Interviewer: A glutamate on one helix of our target, an NAD(P)H-binding protein from Enterococcus cecorum, lies against a loop of an antibody Fv. The target sequence is: MKYRNILILGAAGQIARKLTTKLLLDSDLDIILYCRNVGQRLGLHHSRVTLVDGLFSEAAKLSELVSIVDLVYINTMENPKDIRVIAEVLEKYPKVKLIGASMAGLHDEVLVN

The starting Fv is: VH: EVQLVESGGGLVQPGGSLRLSCAASGFTDDSDNIHWVRQAPGKGLEWVGLILAEVGLKIYDPKFQDRATISADNSKNTAYLQMNSLRAEDTAVYYCARLMRYSSSYWGQGTLVTVSS VL: DIQMTQSPSSLSASVGDRVTITCRASRDINNLLNWYQQKPGKAPKVLIYYSDKLDEGVPSRFSGSGSGTDYTLTISSLQPEDFATYYCLQTYGIRLTFGQGTKVEIK

Folding the sequences together gives this model.
């Protein structure tokens, strides 16, 4: 397994929920789930899952989380400002892999490699 | 300039508690992580845990999970380590540190905790 | 849980000697390994991060190498100020693990 841990942004979205389930079944990754009101929207309890409440505009929180992960998955985001915030954070961490909007892309990067 | 300063060490009785402080200054990045590391006399470095101060995320080595609490006060740029149910083997110098994957690291000078009756 | 096995536990060497210290991880850590030097009564000091990146101000006689599970710190010509204990640290996991240390002593 090439990766140890993943940050999932927009974790309460339908695609992100399916991805989380598949990663827990098919990998040994540690998973950080980030979204607004995450505790109320996700009832998930698992030893490899950490829930973090926050907004996509909170660059300081995102920087801290990105600093401890190998991989970032961006669920579908419609707000261009949010995309810019995470892009600017990731410029500081060029070794962290970014995967967006594609369960197939994440499957190939994480579950096949 | 980056500085980390620990305080709160001293003599504690077995079964007691400690609360250590780590004051941070001079960091220009808003992505600070604060780690706690300890070293018993004549022994190696032992990672205790970390806090991501903005997020509030706390991660511990499993051996400390049940009796350690790491916290932060962002208004004071200070992290804390609380440990309960202390034993003689908890006697150590306790450091706070910023330990990074892709850049330099920073360490405080440490604070000694002695657990003895 | 990632275990780090550092060797040797101690060594005796003379000024001018080439010194090699190794760390082996229980799994691939993707070069996410730092090396620290610690002198008695002092806090550790980073020498090398990300396997082979020399920290600012660290003498060029220190070098790091390795990949995957096997990593090496080399001191090309040992100096009097290099007698210290050296630790590796893996930063790949969300829980970090130090090697047990290597004490470098004067002979």
């Amino acid at each position: 397994m090439k990766y140890r841990n993943i940050l999932i942004l927009g974790a309460a979205g339908q695609i992100a929920r399916k991805l989380t389930t598949k990663l827990l079944l098919d990998s040994d990754l540690d998973i950080i789930l980030y979204c607004r009101n995450v505790g109320q929207r996700l009832g998930l309890h698992h030893s490899r899952v950490t829930l973090v409440d926050g907004l996509f505009s909170e660059a300081a929180k995102l920087s801290e989380l990105v600093s401890i992960v190998d991989l970032v998955y961006i669920n579908t985001m419609e707000n261009p400002k949010d995309i810019r915030v995470i892009a600017e954070v990731l410029e500081k961490y060029p070794k962290v892999k970014l995967i967006g909007a594609s369960m197939a892309g994440l499957h190939d990067e994480v579950l096949v490699n | 300039e980056v500085q980390l300063v620990e305080s709160g060490g001293g003599l504690v009785q077995p079964g007691g508690s400690l609360r250590l402080s780590c004051a941070a200054s001079g960091f220009t990045d808003d992505s600070d992580n604060i780690h706690w590391v300890r070293q018993a006399p004549g022994k190696g470095l032992e990672w205790v845990g970390l806090i991501l101060a903005e997020v509030g995320l706390k991660i511990y080595d499993p051996k400390f999970q049940d009796r350690a609490t790491i916290s932060a006060d962002n208004s004071k740029n200070t992290a804390y380590l609380q440990m309960n149910s202390l034993r003689a083997e908890d006697t150590a110098v306790y450091y706070c540190a910023r330990l990074m994957r892709y850049s330099s690291s920073y360490w405080g000078q440490g604070t000694l905790v002695t657990v003895s009756s | 849980d990632i275990q780090m096995t550092q060797s040797p536990s101690s060594l005796s060497a003379s000024v001018g000697d080439r010194v090699t210290i190794t760390c082996r991880a229980s799994r691939d850590i993707n070069n996410l390994l730092n090396w620290y030097q610690q002198k008695p009564g002092k806090a550790p000091k980073v020498l090398i991060y990300y396997s082979d990146k020399l920290d600012e101000g660290v003498p060029s006689r220190f070098s790091g190498s390795g990949s995957g599970t096997d990593y090496t710190l080399t001191i090309s010509s040992l100096q009097p100020e290099d007698f210290a204990t050296y630790y590796c640290l893996q930063t790949y996991g969300i829980r970090l693990t130090f090697g047990q240390g290597t004490k470098v002593e004067i002979k």

How should I read what follows?

Designer: Every structure and binding effect here is computed, not measured. H: and L: mark the antibody's heavy and light chains, unprefixed residues are the target's, and numbering runs sequentially along each chain. That glutamate is Glu64.

Interviewer: The first step is H:Tyr102 to Glu in CDR-H3, where the tyrosine rests against Lys95. Does the variant lose affinity?

Designer: Yes, predicted affinity falls sharply, and no reliable pose emerges. An acid might seem to suit a lysine, but charge apparently cannot replace the ring's packing.

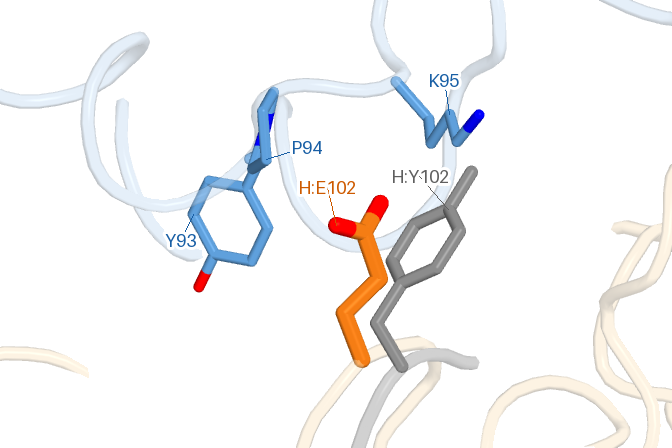
H:Tyr102 to Glu beside Tyr93, Pro94 and Lys95, with the old side chain gray, the new one orange and target residues blue. These views use one predicted model apiece and draw its polar contacts as dashes; the description keeps to bonds found in a majority of the models.

Interviewer: In CDR-H2, H:Val55 touches Val52, Lys61 and Leu65, and its backbone bonds to Glu64. Is binding lost with H:Val55 to Ser?

Designer: No, a large gain is predicted, and this becomes the working design. Serine gives up Val52, keeps the rest and adds a side-chain hydrogen bond to Glu64. H:Leu57 now reaches Ile32, Val52 and Ile68, while H:Asp30 leaves Ala60. The small polar residue probably lets the loop settle more snugly.

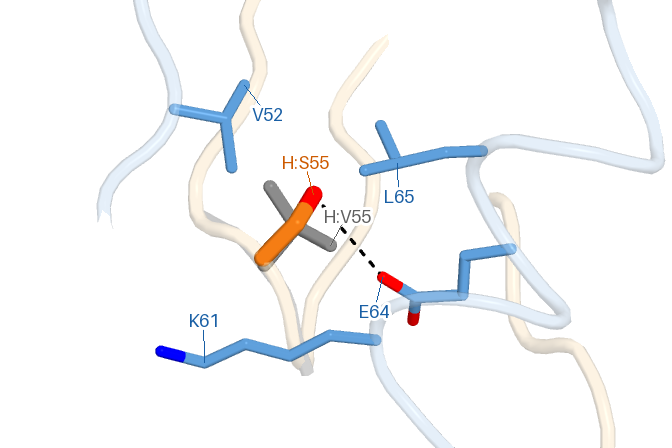
H:Val55 to Ser, with Val52, Lys61, Glu64 and Leu65.

Interviewer: Take that serine, H:Ser55, to Leu, together with H:Ser31 to Asn in CDR-H1, where the old residue grazes Glu64, Ser67 and Tyr93. Is that an improvement?

Designer: No, a large predicted regression, with no dependable pose. Leucine removes the hydroxyl that bonds to Glu64 and may crowd the helix, though the asparagine could share the blame.

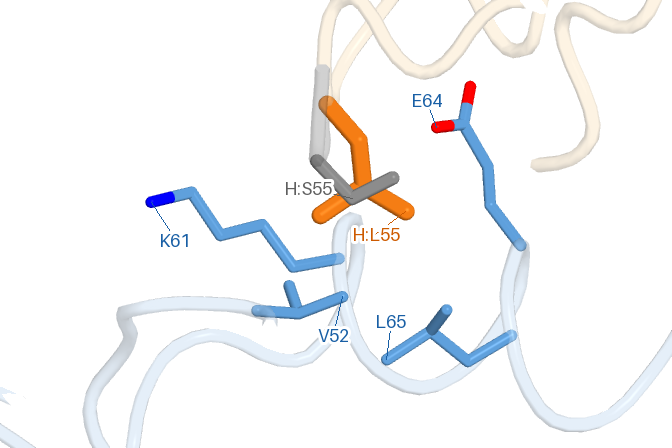
H:Ser55 to Leu, with Val52, Lys61, Glu64 and Leu65.

Interviewer: H:Leu52, in CDR-H2, lies against Glu64, Leu65 and Ile68. Does H:Leu52 to Tyr cost affinity?

Designer: Yes, the modelled loss is large, and the antibody's placement becomes uncertain. The rigid ring is probably too bulky for the space leucine fills.

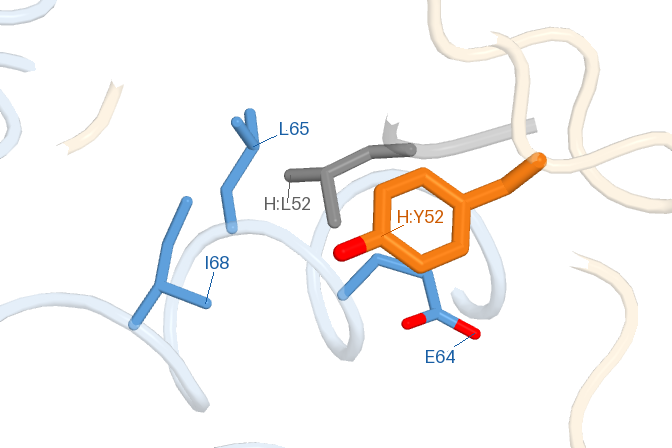
H:Leu52 to Tyr, with Glu64, Leu65 and Ile68.

Interviewer: In CDR-H3, H:Arg101 contacts Ile68 and Val69, bonds to the Val69 backbone and forms a salt bridge with Asp70. Is binding lost with H:Arg101 to Val?

Designer: Yes, predicted binding declines steeply. There is no trustworthy structure to inspect, but valine has neither the reach nor the charge to engage Asp70, which likely matters.

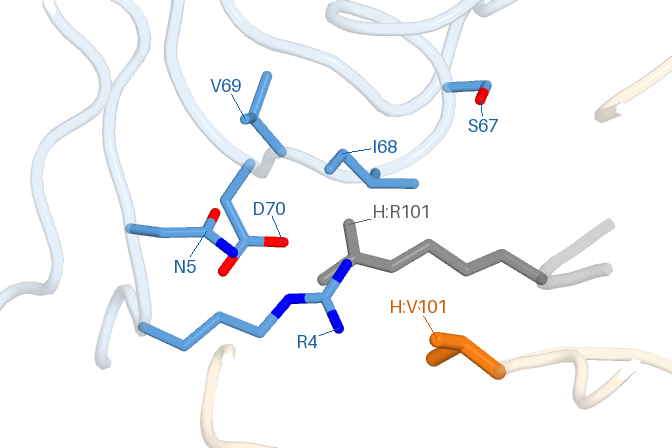
H:Arg101 to Val, with nearby residues including Ile68, Val69 and Asp70.

Interviewer: Back at the serine beside Lys61, Glu64 and Leu65, does H:Ser55 to Trp improve binding?

Designer: No, it is predicted to be far worse, and no convincing complex forms. In the models valine fits here and serine does better, so tryptophan presumably overfills the site while also losing the hydroxyl.

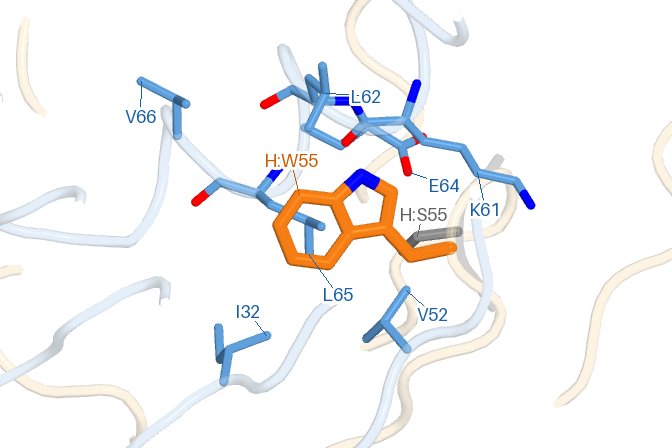
H:Ser55 to Trp, laid onto the working design's pose near Val52, Lys61, Glu64 and Leu65.

Interviewer: H:Arg101 to Tyr with H:Tyr102 to Asn replaces both the Asp70 partner and the ring against Lys95. Does this variant lose affinity?

Designer: Yes, computed affinity drops heavily, and the pose is unresolved. Losing the salt bridge, the ring or both could be responsible.

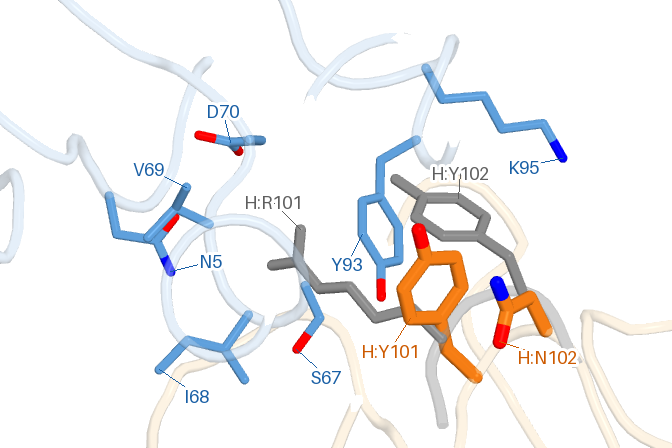
H:Arg101 to Tyr and H:Tyr102 to Asn, near Ile68, Val69, Asp70, Tyr93 and Lys95.

Interviewer: In CDR-L1, L:Arg27 pairs with Asp28 and bonds to the Met1 backbone, but sits near the similarly charged Arg4. In CDR-L3, L:Gly93 brushes Arg4 and Asn5. Is binding lost with L:Arg27 to Ile plus L:Gly93 to Asp?

Designer: Yes, predicted binding declines. The isoleucine touches Arg4 and the aspartate forms a salt bridge with it, but the Asp28 and Met1 links vanish, and H:Leu57 leaves Val52. The new acid also approaches Asp30, so the pair may trade one repulsion for another.

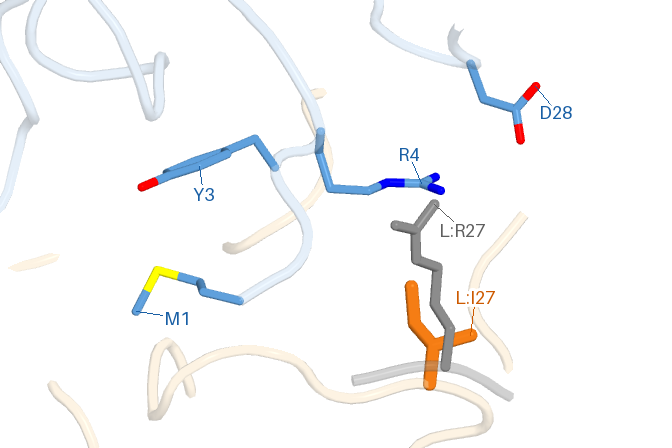
L:Arg27 to Ile, with Met1, Tyr3, Arg4 and Asp28.

Interviewer: Consider H:Leu52 to Arg, against Glu64, Leu65 and Ile68, with L:Ile94 to Trp in CDR-L3, against Asp30 and Ile32. Is that an improvement?

Designer: No, the prediction is a severe regression without a settled pose. Both side chains grow, and either might be too large for its place.

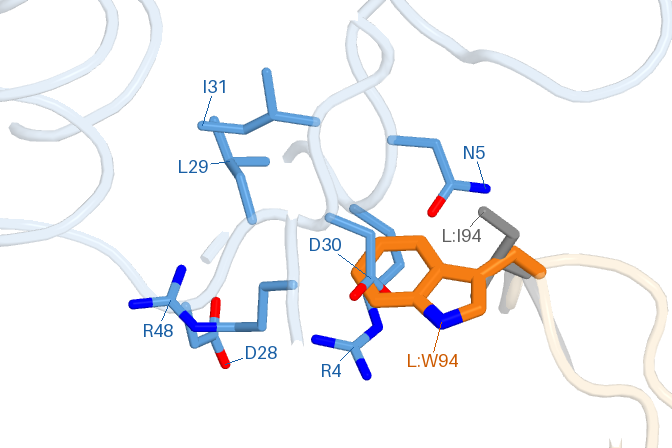
L:Ile94 to Trp, laid onto the working design's pose near Arg4, Asn5, Asp30 and Arg48.

Interviewer: Also in CDR-L3, L:Thr91 makes no lasting target contact, while L:Tyr92 leans on Arg4 and hydrogen-bonds to Asn5 and the Lys2 backbone. Does L:Thr91 to Leu with L:Tyr92 to Ser lose affinity?

Designer: No, predicted affinity rises greatly, and both mutations join the working design. The leucine stays off the target, and the serine keeps only its backbone bond to Asn5. However, L:Arg27 now nestles against Arg4, the L:Asp28 backbone bonds to Arg4, and H:Tyr102 reaches Tyr93. Removing the ring may let neighbours close in, or leucine may reshape the loop; this step cannot separate them.

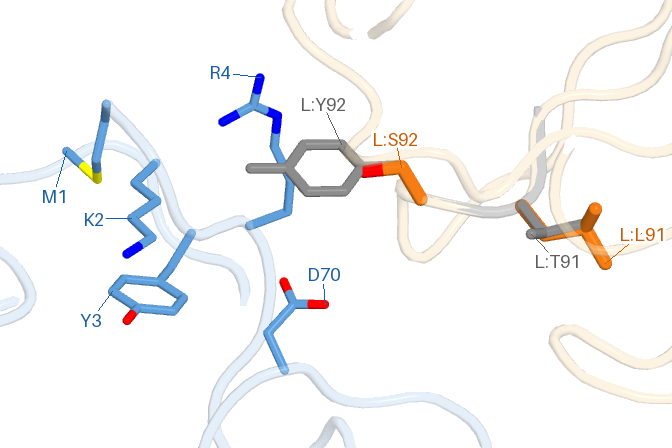
L:Thr91 to Leu and L:Tyr92 to Ser, with Met1, Lys2, Tyr3, Arg4 and Asp70.

Interviewer: H:Glu54, in CDR-H2, touches Ala60, Lys61 and Glu64, with a backbone bond to Glu64, and L:Ile94 touches Asp30. Is binding lost with H:Glu54 to Leu plus L:Ile94 to Leu?

Designer: No, it is roughly preserved in the prediction, and the working design stands. H:Leu54 keeps the backbone bond but leaves Lys61. L:Leu94 adds Asn5, Ile32 and Ile68, while L:Asp28 loses its bond to Arg4. Gains and losses may cancel.

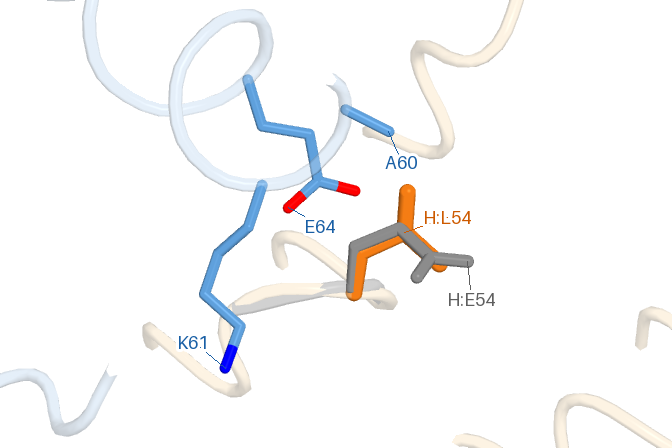
H:Glu54 to Leu, with Ala60, Lys61 and Glu64.

Interviewer: At that same contact with Ala60, Lys61 and Glu64, is H:Glu54 to Asn alone an improvement?

Designer: No, modelled binding is about the same, so it is not kept. Asparagine retains those contacts and adds a hydrogen bond to Glu64, to no evident benefit. The backbone bond, common to every residue tried here, may matter more.

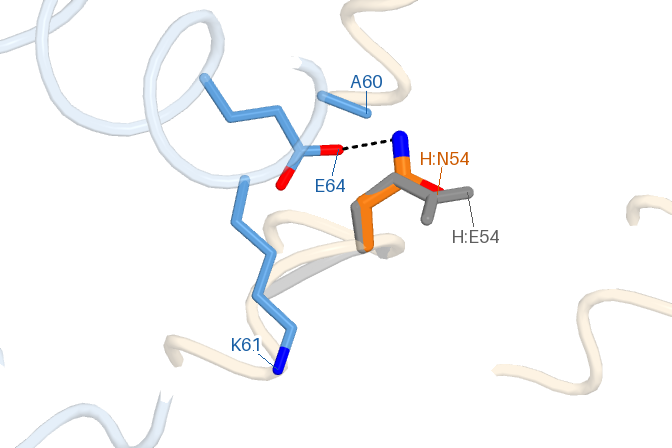
H:Glu54 to Asn, with Ala60, Lys61 and Glu64.

Interviewer: H:Tyr102 now lies against both Tyr93 and Lys95. Does H:Tyr102 to Leu lose affinity?

Designer: Yes, a loss is predicted. Leucine holds Lys95 but misses Tyr93, and a new contact between L:Ile2 and Arg4 does not compensate. The ring seems to span this surface better.

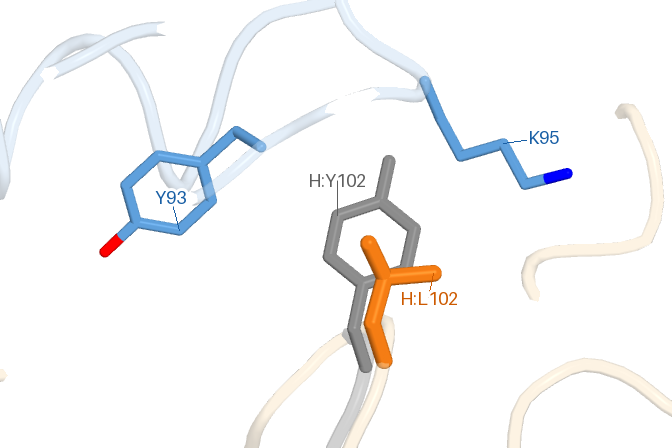
H:Tyr102 to Leu, with Tyr93 and Lys95.

Interviewer: In CDR-H2, H:Ala53 and H:Ser55 both bond to Glu64, the serine also touching Lys61 and Leu65. Is binding lost with H:Ala53 to Arg plus H:Ser55 to Arg?

Designer: Yes, computed binding declines greatly. H:Arg53 keeps its backbone bond, but H:Arg55 finds no stable contact. H:Leu52 loses Ile68, and H:Leu57 loses Ile32 and Ile68. That fits bulk at H:55 displacing the loop, though either arginine could contribute.

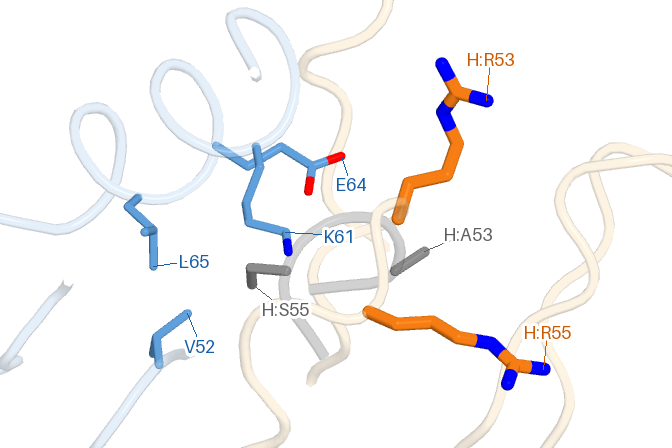
H:Ala53 to Arg and H:Ser55 to Arg, with Val52, Lys61, Glu64 and Leu65.

Interviewer: H:Ser31 only skims Glu64 and Ser67. Does H:Ser31 to Val improve binding?

Designer: No, predicted binding is much the same, so serine stays. Valine settles against Ser63 and Ser67, and L:Asn30 gains a bond to the Lys2 backbone. The contacts do not explain why nothing improves.

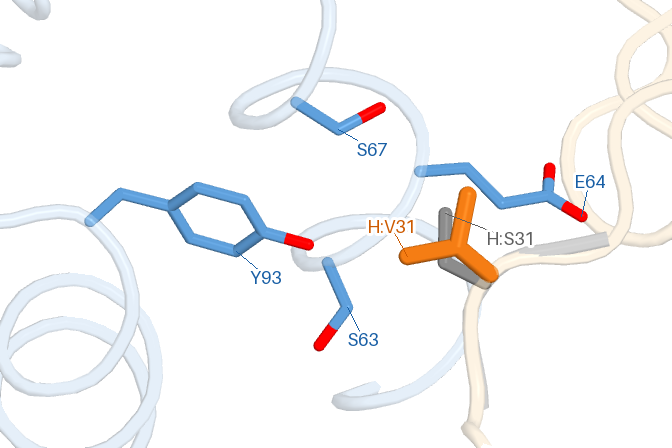
H:Ser31 to Val, with Ser63, Glu64, Ser67 and Tyr93.

Interviewer: Which design comes out best?

Designer: The one carrying H:Val55 to Ser, L:Thr91 to Leu and L:Tyr92 to Ser, which has a confidently modelled interface and far better predicted binding than the start. Its sequence is: VH: EVQLVESGGGLVQPGGSLRLSCAASGFTDDSDNIHWVRQAPGKGLEWVGLILAESGLKIYDPKFQDRATISADNSKNTAYLQMNSLRAEDTAVYYCARLMRYSSSYWGQGTLVTVSS VL: DIQMTQSPSSLSASVGDRVTITCRASRDINNLLNWYQQKPGKAPKVLIYYSDKLDEGVPSRFSGSGSGTDYTLTISSLQPEDFATYYCLQLSGIRLTFGQGTKVEIK

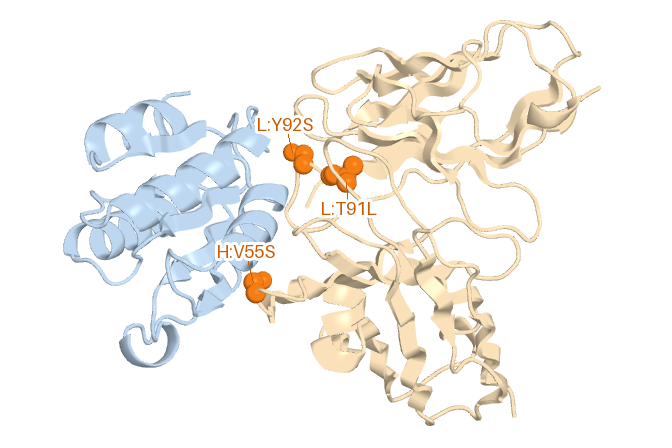
The whole final complex, target pale blue and binder pale orange, with side chains that differ from the start as orange spheres.

Interviewer: What does this target want from a binder?

Designer: The predictions favor a CDR-H2 that holds Glu64 through the backbone of H:53 to H:55, with a small hydrogen-bonding serine at H:55 and leucines at H:52 and H:57 covering Leu65 and Ile68. They favor arginine at H:101 for Asp70, and tyrosine at H:102 across Tyr93 and Lys95. In the light chain they favor L:Leu91 and L:Ser92 together, with L:Arg27 still paired with Asp28. H:31 and H:54 tolerate some variety. The predictions argue against bulk at H:52 or H:55, against stripping CDR-H3 of its arginine or its contacting ring, and against assuming that extra contacts raise predicted affinity.